The target is a 4Fe-4S binding protein from Gammaproteobacteria.

Target sequence: MNQFLIANAQRCIGCRTCEVACAVAHQQAQDVAALSTNHFAPRIRVVKSGDISTAMACRQCEDAPCASVCPQGAIQRDNDVWWVDQRRCIGCKSCMVACPYGAMTVMVMNQQAQALKCDLCAHRAEGPACVAACPTQALRVMVPAELEALCAQKRQRLALA

Starting nanobody, numbered sequentially along the chain like the target: EVQLVESGGGLVQAGGSLRLSCAASGSTSIPYAMRWYRQAPGKQRELVASIYKSGSIKYVDSVKGRFTISRDNAENTLYLQMNSLKPEDTAVYYCWDLTDPRYQIRYWGQGTQVTVSS

This is the structural model for those sequences.
Amino acid sequence: MNQFLIANAQRCIGCRTCEVACAVAHQQAQDVAALSTNHFAPRIRVVKSGDISTAMACRQCEDAPCASVCPQGAIQRDNDVWWVDQRRCIGCKSCMVACPYGAMTVMVMNQQAQALKCDLCAHRAEGPACVAACPTQALRVMVPAELEALCAQKRQRLALA
Amino acid sequence: EVQLVESGGGLVQAGGSLRLSCAASGSTSIPYAMRWYRQAPGKQRELVASIYKSGSIKYVDSVKGRFTISRDNAENTLYLQMNSLKPEDTAVYYCWDLTDPRYQIRYWGQGTQVTVSS
Repeated sequence: MNQFLIANAQRCIGCRTCEVACAVAHQQAQDVAALSTNHFAPRIRVVKSGDISTAMACRQCEDAPCASVCPQGAIQRDNDVWWVDQRRCIGCKSCMVACPYGAMTVMVMNQQAQALKCDLCAHRAEGPACVAACPTQALRVMVPAELEALCAQKRQRLALA
Repeated sequence: EVQLVESGGGLVQAGGSLRLSCAASGSTSIPYAMRWYRQAPGKQRELVASIYKSGSIKYVDSVKGRFTISRDNAENTLYLQMNSLKPEDTAVYYCWDLTDPRYQIRYWGQGTQVTVSS
């Protein structure tokens, strides 16, 4: 069962620090000074509605709709993370339509189409940059055992209420 | 295009040692991350150790203190020194490489068998 990024809306202040951290973490230079408007490509999005803010990222679906609809087979599961082999991507945006969370972004970078989604920062020893950067600790990685425990706790509370 | 070839596997008695190698050909740059995975019969593939371009290293708890991951950048070779081997370490060991996280270019080796007898 895949791990995934989850946000606590009660802690999120809408600052978008996670978006900057994510964009920097996926650049080769790993430097904020190398960012530009044309190369800003976060894989997490802060969403605001009225007084509420939270962050949305790929949920690493067990049966991923984005992978199922990709005509080039570019979206592949590898060690509990869904990866996008950008060499295969043609920019058709089918994955954006299919994702139930709006977690896919297709854009052109360096004259090449890319389909971007959260990969849990698998290239970073420190783990997800957005988690580390969040000033209110609104973000964390949900692991299967924690998710099962949460569900068991909910069942016990509701069944015994 | 990168090709990864593992070597150094074999049969060893419990308590013994082996050194695995993973030679990378076709690459001109240091990968962002390299890892060893293993897969025992009837089980899912699991992470064993990671080494990052920064030099940071991580191990799964079951091998900490017994296994050492290292990399020779001049030879484009990843190593796994395995000491105090246990029968539970019996598996096919795979090398994995994340060449470019921006384009998510990843390669797998073919695997090398490690068998630890009691």

Nothing here has been measured: every structure and every effect on binding is a prediction.

## Design 1: A33S and K58F

The binder's Ala33 grazes target Ala122 and His123, while its Lys58 hydrogen-bonds to the backbone of target Ala125. Does the A33S/K58F variant retain less affinity than the starting design?

Result: Yes, far less is predicted, and the starting design stays. The model cannot place this variant reliably. Phenylalanine cannot supply the lysine's hydrogen bond, but either mutation could be responsible.

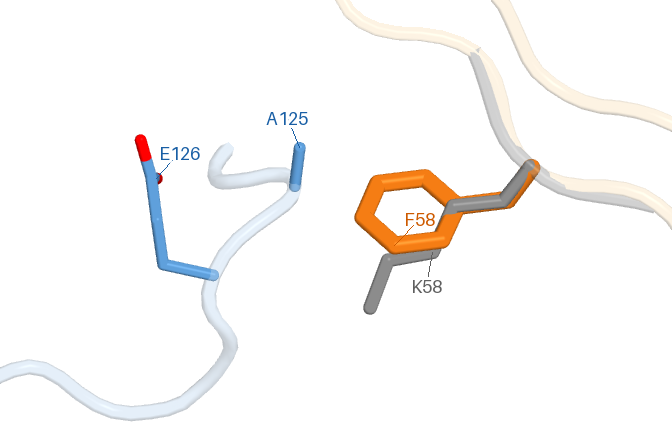
K58F overlaid on the earlier design's pose near target Ala125 and Glu126, with the old side chain gray, the new one orange and target residues blue. Throughout, dashed lines are the polar contacts of just the one model drawn; the discussion ignores those that don't recur across predictions.

## Design 2: T99I and R102Y

In the binder's CDR3, Thr99 has no lasting contact, and Arg102 only brushes the target, including His26 and Gln28. How would a version with T99I and R102Y compare?

Result: Its predicted affinity is much higher, making it the best design so far. Ile99 still makes no lasting contact, but Tyr102 lies against target His26, Gln27 and Gln28. A flat ring plausibly fits there better than a flexible arginine, though this pair cannot separate the mutations.

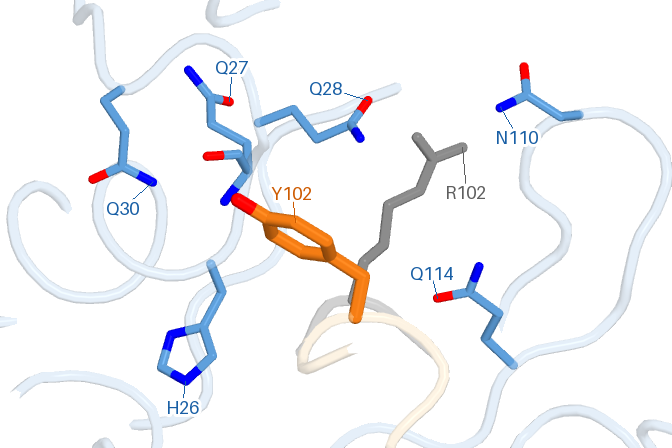
R102Y beside target His26, Gln27, Gln28 and Gln30.

## Design 3: Y103P and I105L

Binder Tyr103 forms a backbone-to-backbone hydrogen bond with target Gln86 and touches Gln112, while binder Ile105 rests against target Arg87. What binding outcome is expected from Y103P with I105L?

Result: Binding is likely much impaired, so both are dropped. Leu105 still meets Arg87 and Pro103 still meets Gln86, but the backbone bond and the Gln112 contact disappear. Proline, which lacks an amide hydrogen and restricts the loop, is the likelier cause.

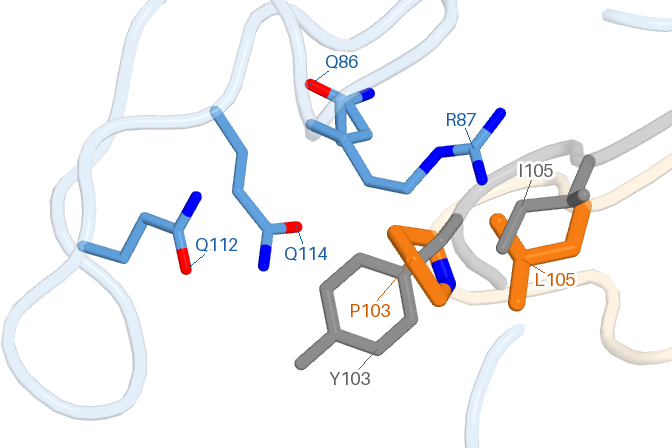
Y103P and I105L with target Gln86, Arg87, Gln112 and Gln114.

## Design 4: R106H

Arg106, in the binder's CDR3, makes a salt bridge with target Asp78, hydrogen-bonds to Gln76 and leans on Trp83. Should I expect R106H to boost binding?

Result: No, expect a decline, and Arg106 stays. Histidine touches Trp83 and hydrogen-bonds to Asp78, but loses the salt bridge and the Gln76 bond. Binder Trp96 also loses its bond to Asp78. Histidine is probably too short and too weakly charged.

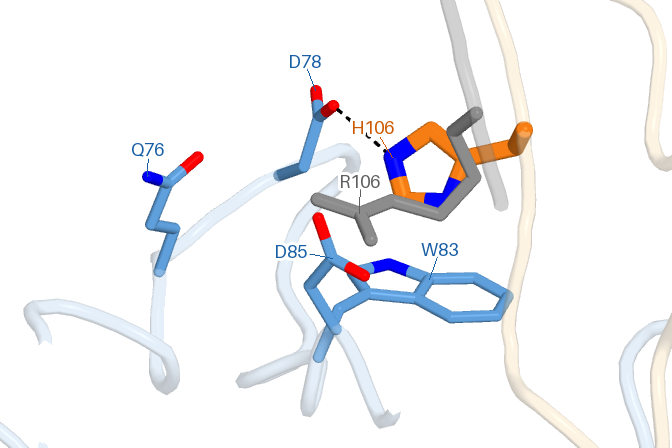
R106H among target Gln76, Asp78 and Trp83.

## Design 5: Y32E and R106L

Tyr32 in the binder's CDR1 sits against target His123, and binder Arg106 engages Gln76, Asp78 and Trp83. What happens to binding with Y32E and R106L?

Result: It likely falls sharply, and neither is kept. Glu32 hardly reaches His123, Leu106 retains only the Trp83 contact, and binder Tyr103 loses its hold on target Gln86. Losing both a ring contact and a salt bridge may explain the size of the drop.

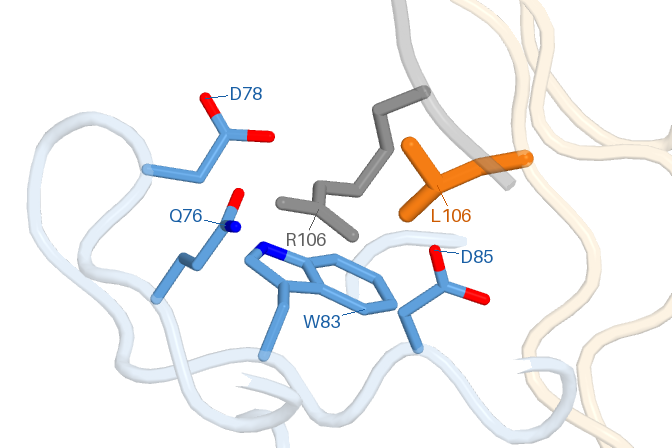
R106L near target Gln76, Asp78 and Trp83.

## Design 6: Y52W and S54D

In the binder's CDR2, Tyr52 covers target His123, Arg124 and Ala125, while Ser54 makes no stable contact. In the model, do Y52W and S54D tighten or loosen the complex?

Result: They tighten the modelled complex, giving the best design so far. Trp52 keeps those contacts and uses its ring NH to bond to the backbone of target Ala122, as binder Arg35 loses its own bond there. Asp54 lands near target Glu126, a like charge, so tryptophan seems the likelier contributor, though neither is tested alone.

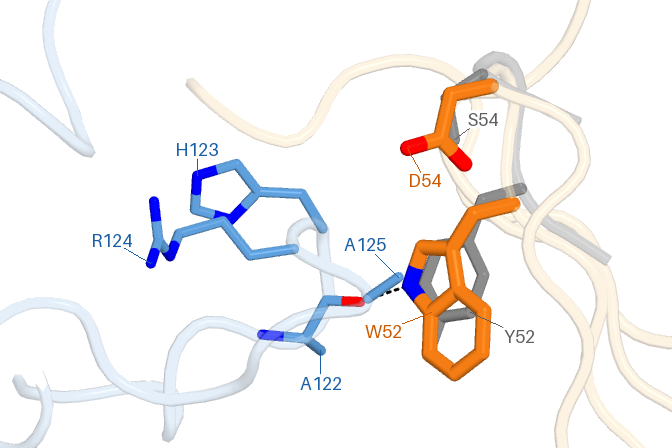
Y52W and S54D with target Ala122, His123, Arg124 and Ala125.

## Design 7: R35G and L98A

Binder Arg35 now only skims target Ala122, and Leu98 in CDR3 nestles against target Trp83 and His123. Does the R35G/L98A variant retain less affinity than the best design so far?

Result: Yes, much less is predicted, so both are discarded. No dependable binding pose emerges. Alanine may leave a gap beside the target's rings, and glycine may destabilize the nanobody's own strand.

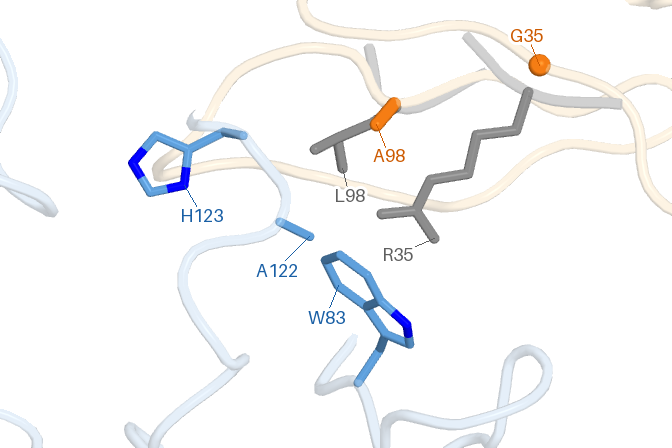
L98A and R35G overlaid on the earlier design's pose near target Trp83, Ala122 and His123.

## Design 8: Y102R

Binder Tyr102 lies along target His26, Gln27 and Gln28. How would a version differing only by Y102R, which restores the starting residue, compare?

Result: Its predicted affinity is lower, so Tyr102 stays. Arginine hydrogen-bonds to Gln28 but gives up His26 and Gln27. This single mutation shows that the model prefers tyrosine here, probably for its broader contact.

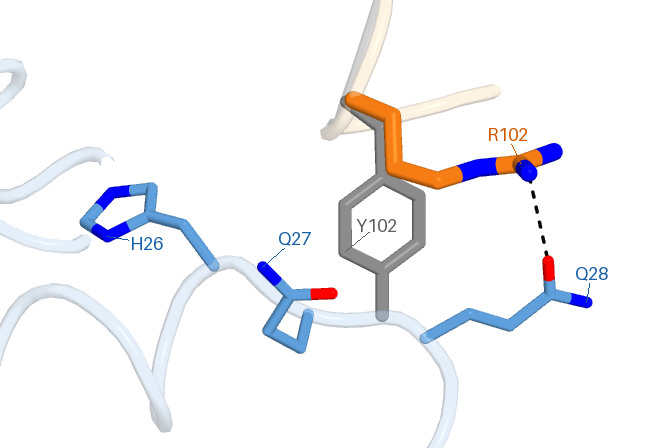
Y102R beside target His26, Gln27 and Gln28.

## Design 9: L98I and Y102K

Binder Leu98 meets target Trp83 and His123, and binder Tyr102 spans target His26 to Gln28. What is the expected outcome of L98I with Y102K?

Result: Binding is likely impaired, and both are dropped. Ile98 preserves the leucine's contacts, whereas Lys102 leaves the tyrosine's patch and makes only a backbone hydrogen bond to target Arg43. As with arginine, losing the ring is the probable cost.

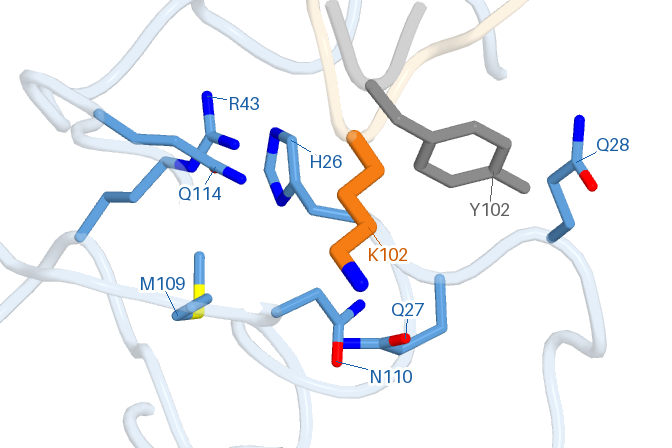
Y102K near target His26, Gln27, Gln28 and Arg43.

## Design 10: R106N

Binder Arg106 bridges target Gln76 and Asp78 while touching Trp83. Should I expect R106N to strengthen binding?

Result: No, a decline is predicted, and arginine remains. Asn106 scarcely reaches Trp83 and bonds to neither polar partner, while binder Trp96 again loses its bond to Asp78. Polarity without length and positive charge appears insufficient.

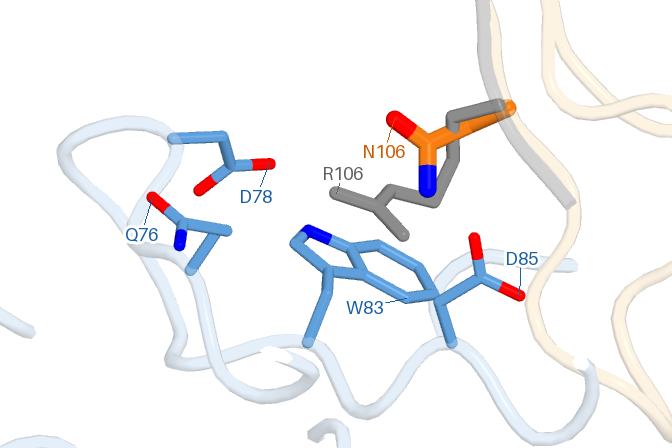
R106N with target Gln76, Asp78 and Trp83.

## Design 11: Q104M

Gln104 in the binder's CDR3 touches target Trp83 and hydrogen-bonds to Asp119 and the backbone of Val84. What happens to binding in the Q104M variant?

Result: It likely drops steeply, so the mutation is not kept. The model finds no convincing arrangement for the complex. Methionine may force a long, nonpolar side chain among polar groups it cannot satisfy.

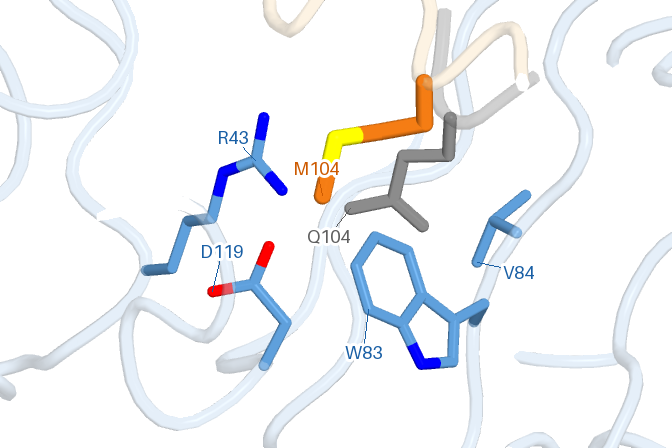
Q104M near target Arg43, Trp83, Val84 and Asp119.

## Design 12: Q104G

The same binder glutamine links target Trp83, Val84 and Asp119. In the model, does Q104G tighten or loosen the complex?

Result: It tightens the modelled complex and becomes the best design so far. Gly104 gives up both hydrogen bonds and only brushes target Trp83, Val84 and Asp85, while binder framework residue Arg45 gains bonds to target Asn79. The local contacts do not explain the gain. Perhaps the site is cramped, so that glutamine offsets its bulk with hydrogen bonds, methionine cannot, and glycine lets the loop settle.

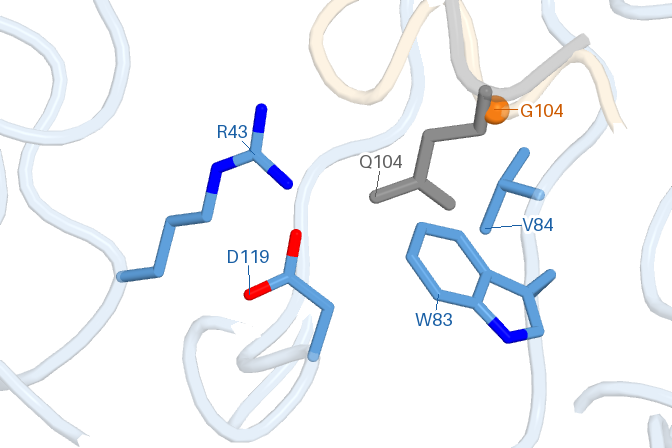
Q104G near target Arg43, Trp83, Val84 and Asp119.

## Design 13: W96Y and R106H

Binder Trp96 and Arg106 both engage target Asp78 and Trp83, and the arginine also reaches Gln76. Does the W96Y/R106H variant retain less affinity than the best design so far?

Result: Yes, far less is predicted, and neither is kept. Tyr96 loses the Asp78 bond and nearly leaves Trp83. His106 bonds to Asp78 without the salt bridge or the Gln76 bond. R106H alone costs less in an earlier design, suggesting that Trp96 matters too.

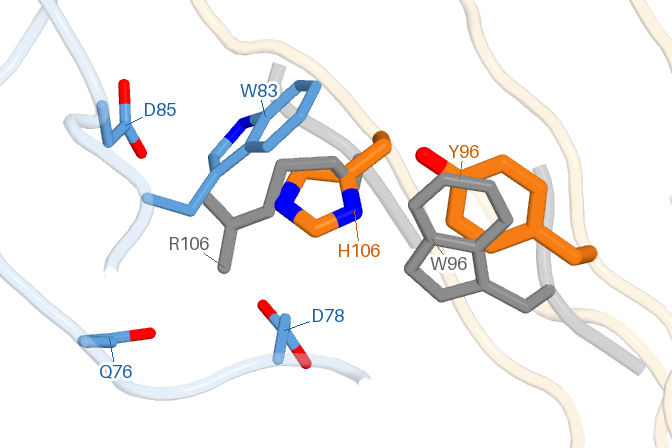
R106H and W96Y with target Gln76, Asp78 and Trp83.

## Design 14: A33M and I105D

Binder Ala33 lightly touches target Ala122, and binder Ile105 lies against target Arg87. How would a version with A33M and I105D compare?

Result: Its predicted affinity is much lower, so both are dropped. Asp105 touches Arg87 but forms no salt bridge despite the opposite charge. Met33 reaches target His123, while binder Trp52 loses its close fit there and its bond to Ala122. Crowding by methionine or the loss of isoleucine's nonpolar surface could be responsible.

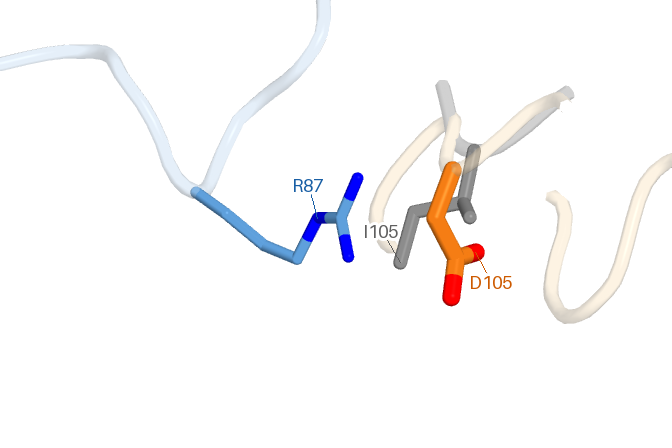
I105D beside target Arg87.

## Design 15: R35K and Y102H

Binder Arg35 grazes target Asp80 and Ala122. Binder Tyr102 covers target His26 to Gln28 and now also hydrogen-bonds to Gln30. What outcome is expected from R35K with Y102H?

Result: Binding is likely impaired, and the best design so far stands. Lys35 makes no lasting contact. His102 covers the same patch but trades the Gln30 bond for one to the His26 backbone, and binder Arg45 loses its bonds to target Asn79. The smaller ring may fit less well, though R35K could also contribute.

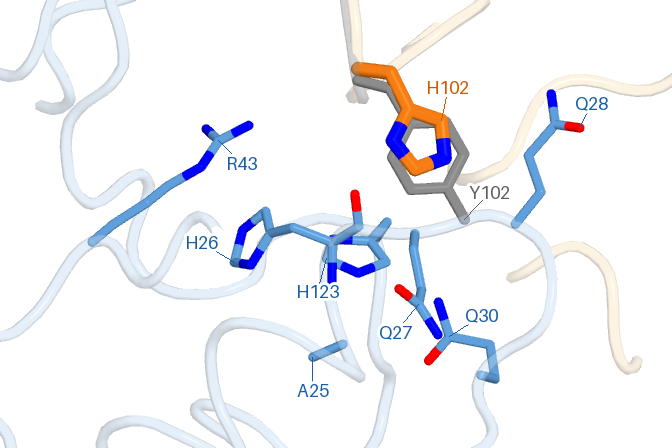
Y102H with target His26, Gln27, Gln28 and Gln30.

## Design 16: L98Y and P101E

Binder Leu98 sits among target Trp83, Ala122 and His123, and binder Pro101 also meets His123. Should I expect L98Y with P101E to boost binding?

Result: No, expect a large decline, and neither is carried forward. Tyr98 keeps the leucine's partners, while Glu101 touches target His26 and His123 but approaches the negative Asp119. Charge repulsion, a loop loosened without proline, or tyrosine's bulk could each contribute.

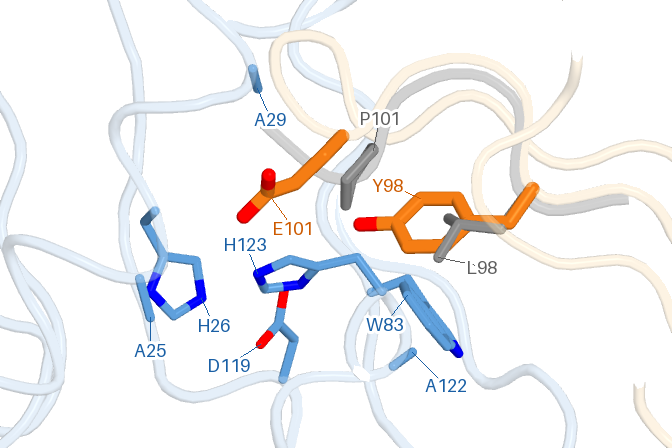
L98Y and P101E near target His26, Trp83, Asp119, Ala122 and His123.

## Design 17: Y32F and L98T

Binder Tyr32 rests against target His123, which binder Leu98 also contacts along with Trp83 and Ala122. What happens to binding with Y32F and L98T?

Result: It likely goes down a long way, so both are discarded. Phe32 keeps His123 and adds target Gln30, but Thr98 has no persistent contact, and binder Tyr102 slips off target Gln27 and Gln28. Threonine is probably too small and polar to fill the leucine's place.

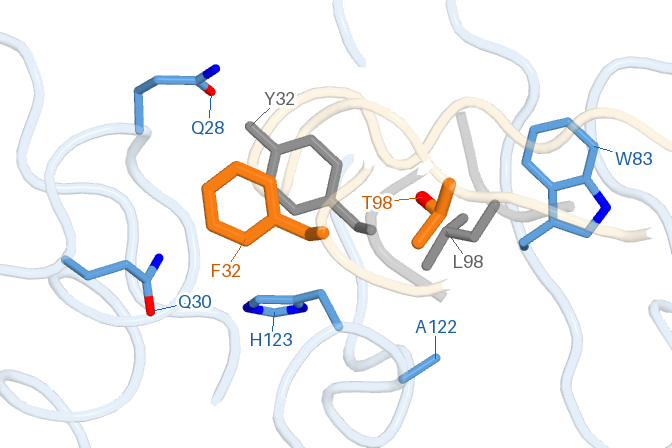
Y32F and L98T near target Gln30, Trp83, Ala122 and His123.

## What this target wants from a binder

The best design overall is design 12, which carries Y52W, S54D, T99I, R102Y and Q104G. It is predicted to bind far better than the starting nanobody, with a confidently modelled interface.

Final sequence: EVQLVESGGGLVQAGGSLRLSCAASGSTSIPYAMRWYRQAPGKQRELVASIWKDGSIKYVDSVKGRFTISRDNAENTLYLQMNSLKPEDTAVYYCWDLIDPYYGIRYWGQGTQVTVSS

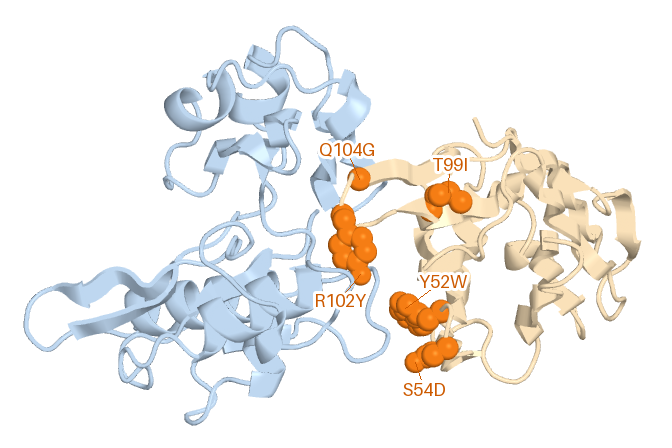
The whole final complex, with the target pale blue, the binder pale orange and side chains that differ from the start as orange spheres.

The predictions favor an interface built mainly on CDR3. Around target Asp78 and Trp83, they favor a long, positive arginine at binder position 106, supported by Trp96 and Trp108. They also favor a medium-sized nonpolar residue such as leucine at 98, tyrosine at 102 against target His26 to Gln28, and glycine at 104. Binder Tyr103 keeps a backbone bond to target Gln86, while Ile105 and Tyr107 hold Arg87.

Along target Ala122 to Ala125, the favored design places binder Tyr32, Trp52 and Pro101 against His123, with Trp52 and Lys58 bonding to the target's backbone. Framework residues Tyr37 and Arg45 engage target Asn79. Ile99 and Asp54 arrive alongside other mutations and have no demonstrated benefit of their own.

The predictions argue most directly against replacing Arg106 with shorter residues, putting arginine at 102, or putting methionine at 104. Paired mutations also suggest avoiding small residues at 98, lysine at 102, proline at 103 and acidic residues at 32, 101 or 105, although those effects are not isolated.